# Antibody side chains at a charged site on a phage tail assembly protein

Charged side chains on a protein surface are well solvated, so a binder that covers them must replace the water it displaces while also fitting the nonpolar groups nearby. This site on a phage tail assembly protein from Burkholderiales poses that problem, with lysine, arginine and acidic residues close to valine and leucine.

Target sequence: MAKLTLKHPLVVGKTTIAHLTFREYTTAEDYLAFDKRGGVAQRIALIASMTGTDEELVKRLRGPDYRRAEKMADGLMAADEDEAGDGAGDESDTSPEDPQAAEAQKK

Starting antibody Fv: VH: QVQLVQSGAEVKKPGASVKVSCKASGYTSTEPYLNWVRQAPGQGLEWMGDIDLEKGKIQYDKKFQGRVTMTRDTSISTAYMELSRLRSDDTAVYYCARDGYSEDVVYGILVWGQGTTVTVSS VL: DIQMTQSPSFLSASVGDRVTITCRASQGIISFLAWYQQKPEKAPKRLIYAASTLQSGVPSRFSGSGSGTEFTLTISSLQPEDFATYYCQQDDSSLYTFGQGTKLEIK

The predicted pose of the binder on its target:
Amino acid sequence: MAKLTLKHPLVVGKTTIAHLTFREYTTAEDYLAFDKRGGVAQRIALIASMTGTDEELVKRLRGPDYRRAEKMADGLMAADEDEAGDGAGDESDTSPEDPQAAEAQKK
Amino acid sequence: QVQLVQSGAEVKKPGASVKVSCKASGYTSTEPYLNWVRQAPGQGLEWMGDIDLEKGKIQYDKKFQGRVTMTRDTSISTAYMELSRLRSDDTAVYYCARDGYSEDVVYGILVWGQGTTVTVSS
Amino acid sequence: DIQMTQSPSFLSASVGDRVTITCRASQGIISFLAWYQQKPEKAPKRLIYAASTLQSGVPSRFSGSGSGTEFTLTISSLQPEDFATYYCQQDDSSLYTFGQGTKLEIK
Repeated sequence: MAKLTLKHPLVVGKTTIAHLTFREYTTAEDYLAFDKRGGVAQRIALIASMTGTDEELVKRLRGPDYRRAEKMADGLMAADEDEAGDGAGDESDTSPEDPQAAEAQKK
Repeated sequence: QVQLVQSGAEVKKPGASVKVSCKASGYTSTEPYLNWVRQAPGQGLEWMGDIDLEKGKIQYDKKFQGRVTMTRDTSISTAYMELSRLRSDDTAVYYCARDGYSEDVVYGILVWGQGTTVTVSS
Repeated sequence: DIQMTQSPSFLSASVGDRVTITCRASQGIISFLAWYQQKPEKAPKRLIYAASTLQSGVPSRFSGSGSGTEFTLTISSLQPEDFATYYCQQDDSSLYTFGQGTKLEIK
């Protein structure tokens, strides 16, 4: 797992979150984020899924912490594209756009 | 299951103090908050404050600041709320209440005590 | 402080009716809102937390929706045991506040 320490911890009510913990792998459930409208909404859903963090809390990340989390999520997605492309010669970097094929990989 | 058992009804005169107890069974160190909420007859719910049962840290609503004291005795798993300089409009049911948690996030009050009626009359 | 305003204050309805109660926050609270049911001489009971998550053991005829400043509790088909007073509560702040309540009476 990869830990992101927040420069600006999330404080919501009586909850304080000082870091986000990304899994070392993705699942098909993470790819459900691509059913959302594009842009920041997709990124928030990815980060929430990959860290097990409530989306509403992810929306509260200060900008610099959001950018760092986005970069970690992008790194995990890039690793998937590299692995999906091995030995096939195909541009399997399209995997993030087909969440239907990944549902069986959850848990 | 977490249960909260409160002390019995009280009748007080204006100017007096009242101390309500709440025995909290089954709590954990990761779920430490106890709230106090009151309700005057025919009125809504009014949050008074909370205490961290593990560390003793306290928050009061500004309306009660200066008249309310929240404490706990960890040896008997009991919390207390004392309200001083009572007025007739302090007549209410006083509840202790525990927060609910999901995946380490606090989501507001979940478990309520049975309530303690405090009547302030001359 | 975050003020919570419920409407209506009183509601008269018949068994089988669909009922909607609203709650407005004085500032954005994302989805950090809970709904409570209180019957006479009883402590409140939590029905919904996080705006839309049904508390375990609560009948599915209860539902919650909304985010930001506007929230709705819906009872899809009233049962005799649903006549009670309903409160919303925000937990976006560690200083909790409740709505003033909605009394639901039998018509």

Structures and outcomes alike come from a structure prediction model and its rating of the interface, with nothing measured in a laboratory. Numbering is sequential along each chain and follows no antibody scheme.

Each step makes one substitution in the template, the best design so far. Initially, heavy-chain residues and CDR-L3 surround the target loop at G13 and K14, while the light chain also meets target V12 and the helical residues E56, L57 and R60.

## The light chain along the helix and loop

Step 1 makes light-chain I30E in CDR-L1, where isoleucine rests against target E56 and R60. The variant scores about level with the template and is not kept. The glutamate forms a salt bridge with R60 but lies near the like charge of E56, so attraction and repulsion may cancel. Heavy-chain V105 also gains contact with target L57.

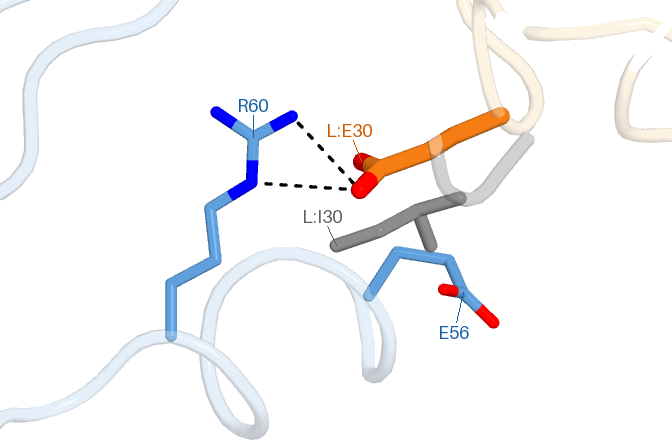
Light-chain I30E beside target E56 and R60, with the old side chain gray, the new one orange and target residues blue. Here and below, any dashes link polar atoms that lie close in one sampled model; the text counts only contacts that most of the models share.

Step 2, light-chain Y96K, replaces a CDR-L3 tyrosine that lies against target K14. The variant is predicted to bind worse. The model cannot place it with confidence, but losing the ring and bringing a positive charge toward K14 are plausible costs.

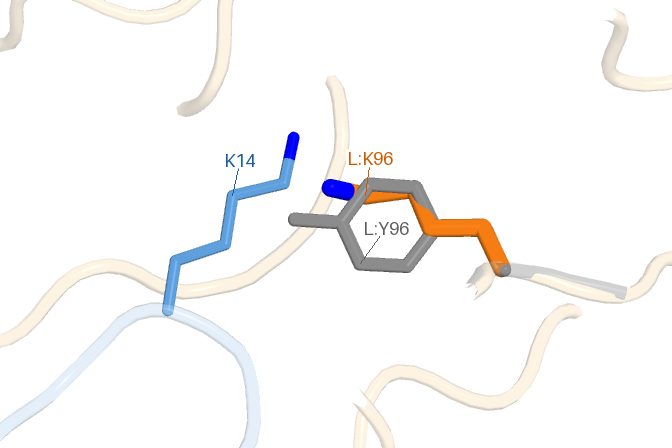
Light-chain Y96K near target K14, with the variant laid onto the template's pose.

Step 3 puts the opposite charge in place of the same ring beside target K14, with light-chain Y96E. This also scores below the template and yields no reliable binding geometry. Since neither charge serves, the tyrosine's packing probably matters more than charge complementarity here.

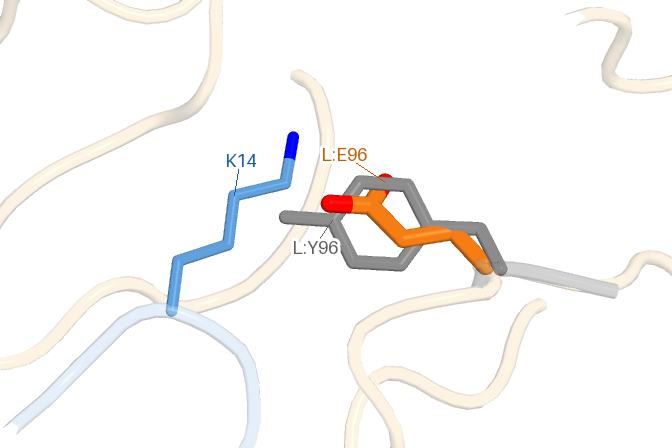
Light-chain Y96E near target K14, with the variant superimposed on the template's pose.

Step 4 introduces light-chain S94H in CDR-L3, where serine touches target G13. The substitution is predicted to boost binding and enters the template. Histidine lies against target K14 instead, suggesting that its ring adds useful cover for the long lysine side chain.

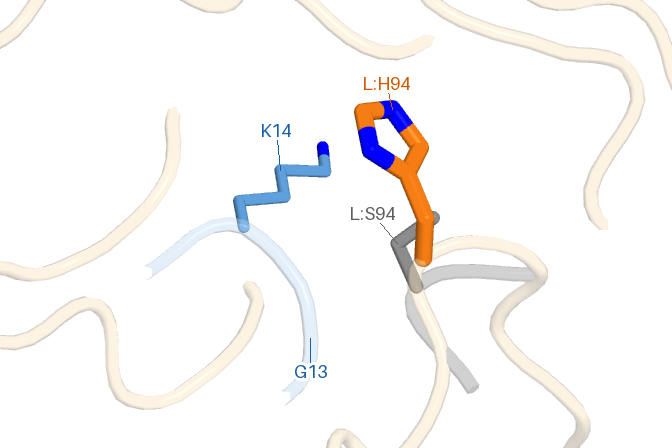
Light-chain S94H with target G13 and K14.

## CDR-H1 and CDR-L3 around the loop

Step 5, heavy-chain Y33N, changes a CDR-H1 tyrosine that flanks target K14. The variant scores below the template. Its placement is too uncertain to assign contacts, although a short amide is unlikely to replace the ring's broad surface.

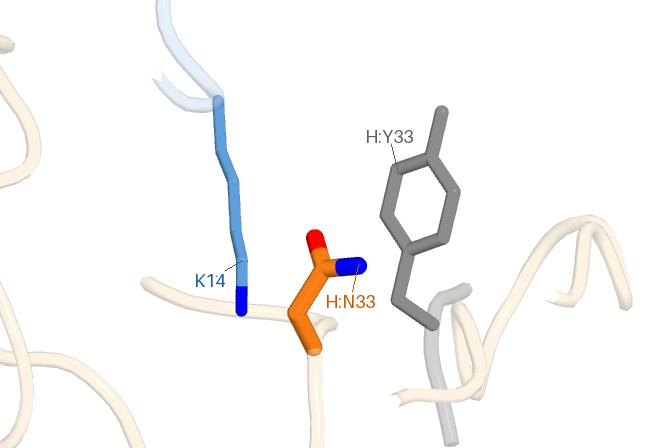
Heavy-chain Y33N beside target K14.

Step 6 makes light-chain D92Y in CDR-L3. The aspartate has a salt bridge to target R60 and a backbone-to-backbone hydrogen bond with target G13. The variant is predicted to bind better and becomes the template. Tyrosine keeps the backbone bond, hydrogen-bonds to R60 and packs against both R60 and target V12, while light-chain I30 loses contact with R60. Added packing with a retained polar link apparently outweighs the salt bridge.

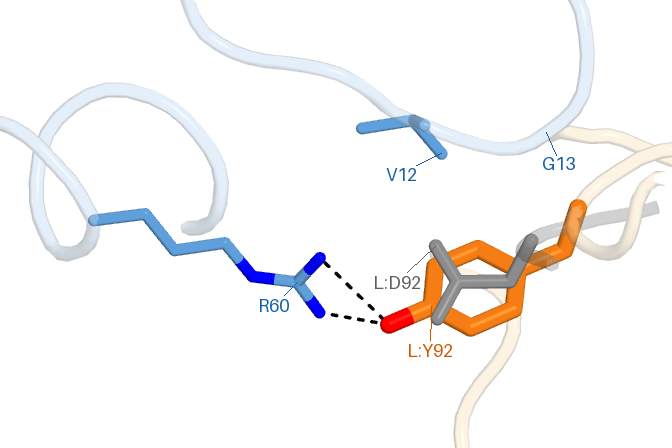
Light-chain D92Y with target V12, G13 and R60.

Step 7, light-chain Y92W, enlarges the ring that now spans target V12 and R60. This is predicted to diminish binding, so tyrosine stays. Tryptophan retains the contacts with target V12 and G13 and reaches L57, but no longer engages R60. Aromatic bulk alone therefore seems insufficient without the link to the arginine.

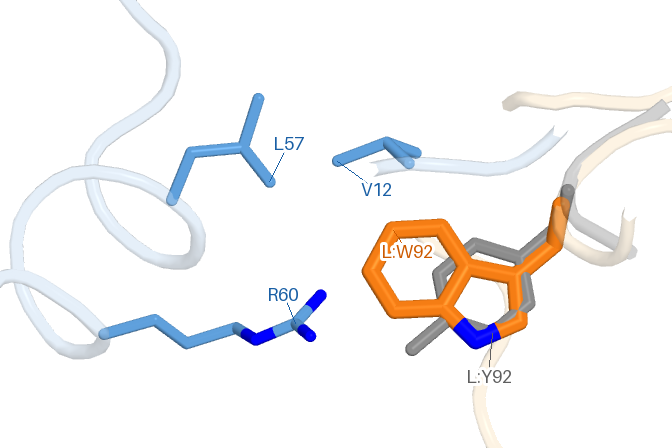
Light-chain Y92W with target V12, L57 and R60.

Step 8 returns to the CDR-H1 ring against target K14, with heavy-chain Y33S. The variant is predicted to bind worse. Serine only grazes the lysine, which, together with the asparagine result, suggests that small polar residues leave this side of K14 poorly covered.

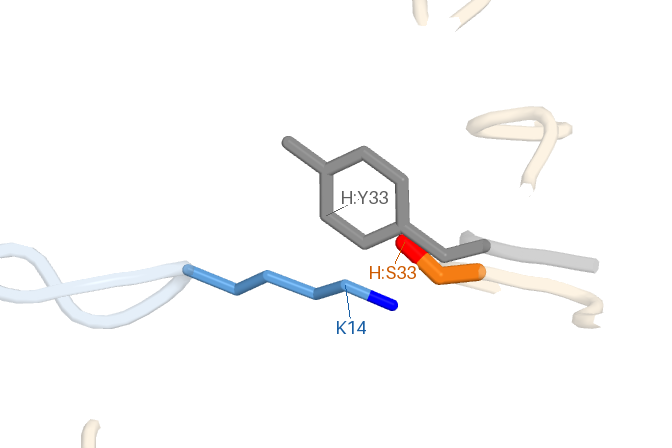
Heavy-chain Y33S beside target K14.

## The strand and the adjoining lysine

Step 9 makes heavy-chain V105T in CDR-H3, where the template's valine contacts T15 on a target strand. Predicted binding is essentially unchanged, and valine is retained. Threonine makes the same contact, probably because the two branched side chains have nearly the same shape.

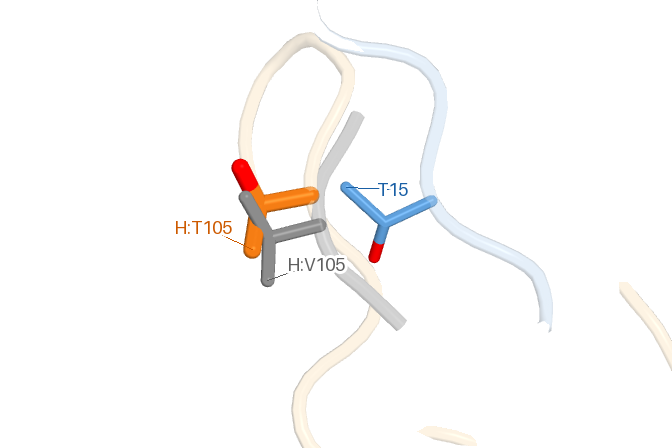
Heavy-chain V105T next to target T15.

Step 10 repeats light-chain Y96K in the current template, where the tyrosine both packs against target K14 and hydrogen-bonds to it. The variant scores far below the template, and the model finds no dependable arrangement for the complex. The penalty may exceed that of step 2 because a hydrogen bond is now lost as well.

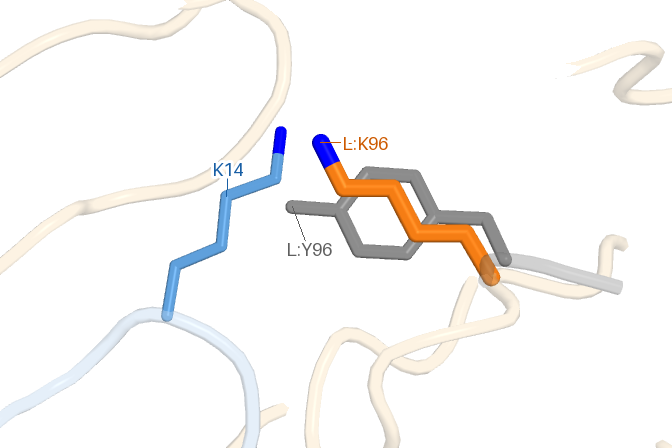
Light-chain Y96K beside target K14.

## The helix edge and the lysine's polar partners

Step 11, light-chain I30N, replaces an isoleucine that now sits against target D54, E56 and L57. The variant is predicted to bind far worse. Asparagine touches only D54, and light-chain Y92 loses its hydrogen bond to target R60. Reduced packing on the helix probably unsettles neighboring contacts. Glutamate may have been tolerated in the earlier template because its salt bridge offered compensation.

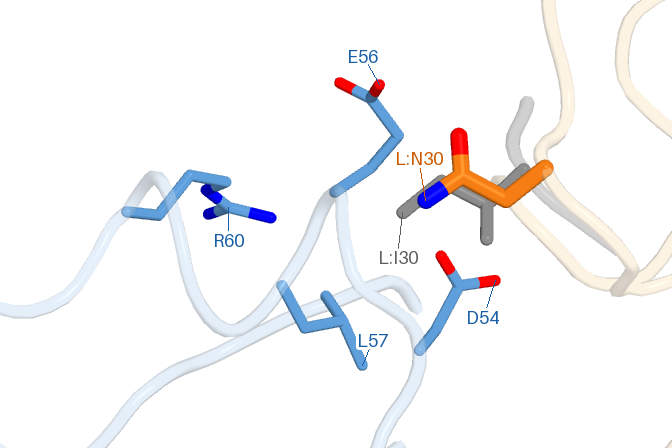
Light-chain I30N with target D54, E56, L57 and R60.

Step 12 makes heavy-chain D99N, neutralizing a CDR-H3 aspartate that forms a salt bridge with target K14. The substitution is predicted to diminish binding. Asparagine hardly contacts the lysine, and heavy-chain V105 and V106 lose their packing against target T15 and K14, respectively. New contacts join heavy-chain D50 to target K14, heavy-chain D104 to target K3 and light-chain S31 to target D54, but apparently do not make up for the missing charge pair.

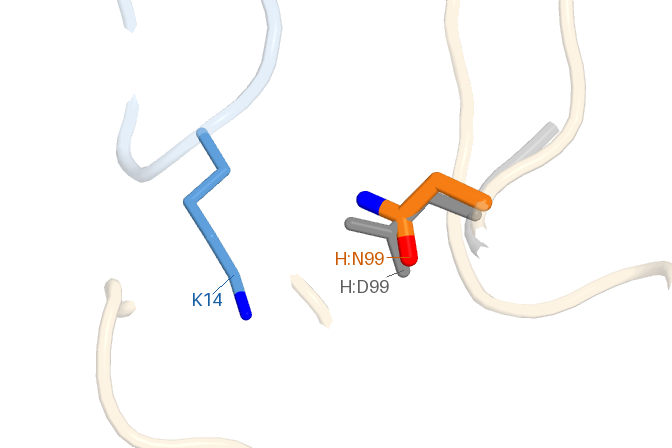
Heavy-chain D99N near target K14, with the template laid onto the variant's pose.

Step 13, light-chain I30S, puts a small hydroxyl side chain where isoleucine meets target D54, E56 and L57. It scores below the template. Serine touches and hydrogen-bonds to D54, and light-chain S31 adds a backbone hydrogen bond to the same residue, but E56 and L57 are out of the new side chain's reach. These bonds may explain why the penalty is milder than with asparagine.

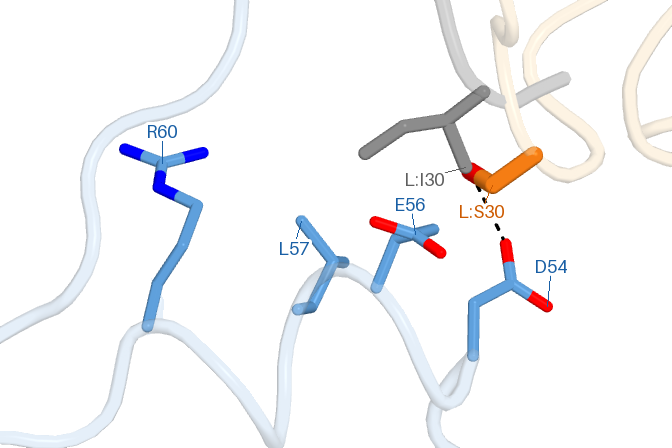
Light-chain I30S with target D54, E56, L57 and R60.

Step 14 makes heavy-chain N35Q, lengthening a CDR-H1 amide that hydrogen-bonds to target K14. The variant is predicted to bind worse. Glutamine makes only marginal contact with K14, and heavy-chain D99 loses its salt bridge. The extra methylene likely disturbs the geometry around the lysine, despite added contacts from heavy-chain D50 and light-chain S31 and F32.

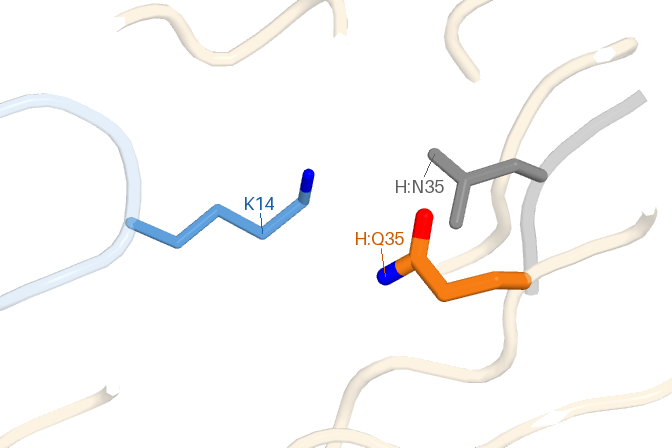
Heavy-chain N35Q beside target K14.

## CDR-H3 where loop meets strand

Step 15 introduces heavy-chain V106L, where valine lies against target K14 and makes a backbone hydrogen bond to target T15. The variant scores above the template and replaces it. Leucine keeps both interactions. Light-chain S31 gains a hydrogen bond to target D54 and light-chain F32 reaches T15, which heavy-chain V105 no longer touches. Both gains also appear in step 14, so they do not explain the result alone; leucine may simply fit the lysine more closely.

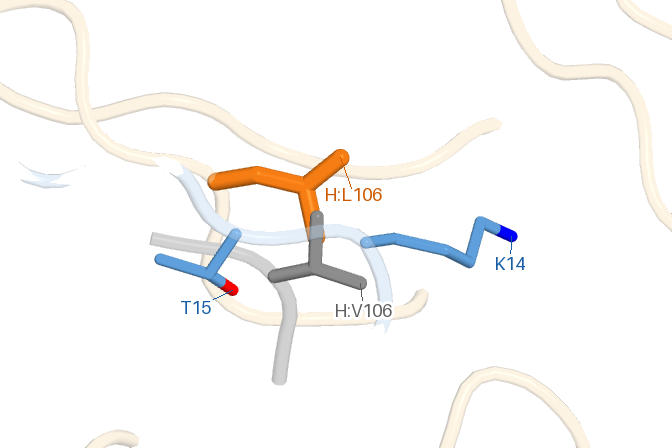
Heavy-chain V106L with target K14 and T15.

## The assembled interface

The best design carries light-chain S94H and D92Y with heavy-chain V106L. It is predicted to bind far better than the start, and its interface is modelled with moderate confidence.

Final antibody Fv: VH: QVQLVQSGAEVKKPGASVKVSCKASGYTSTEPYLNWVRQAPGQGLEWMGDIDLEKGKIQYDKKFQGRVTMTRDTSISTAYMELSRLRSDDTAVYYCARDGYSEDVLYGILVWGQGTTVTVSS VL: DIQMTQSPSFLSASVGDRVTITCRASQGIISFLAWYQQKPEKAPKRLIYAASTLQSGVPSRFSGSGSGTEFTLTISSLQPEDFATYYCQQDYSHLYTFGQGTKLEIK

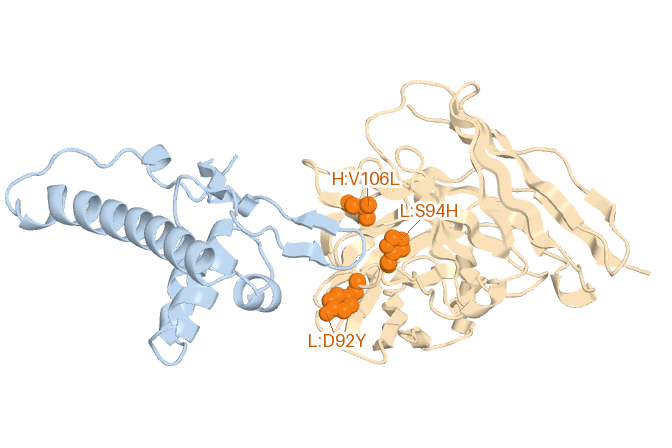
The whole final complex, with the target pale blue, the binder pale orange and side chains that differ from the start as orange spheres.

The predictions favor a binder that surrounds target K14 with both polar partners and packing surfaces. Heavy-chain D50 and D99 supply negative charge, and heavy-chain N35 adds a short amide. Rings at heavy-chain Y33 and light-chain H94 and Y96, together with aliphatic heavy-chain L106, line the lysine. Toward the helix, the predictions favor nonpolar light-chain I30 and a tyrosine at light-chain position 92 that reaches both target V12 and R60. Light-chain F32 also packs here, although, like heavy-chain D50, it is never varied.

The changes to avoid, by these predictions, are shrinking heavy-chain Y33, placing either charge at light-chain position 96, neutralizing heavy-chain D99 and lengthening heavy-chain N35. On the helix side, they are small neutral polar residues at light-chain position 30 and a ring at light-chain position 92 that gives up contact with target R60.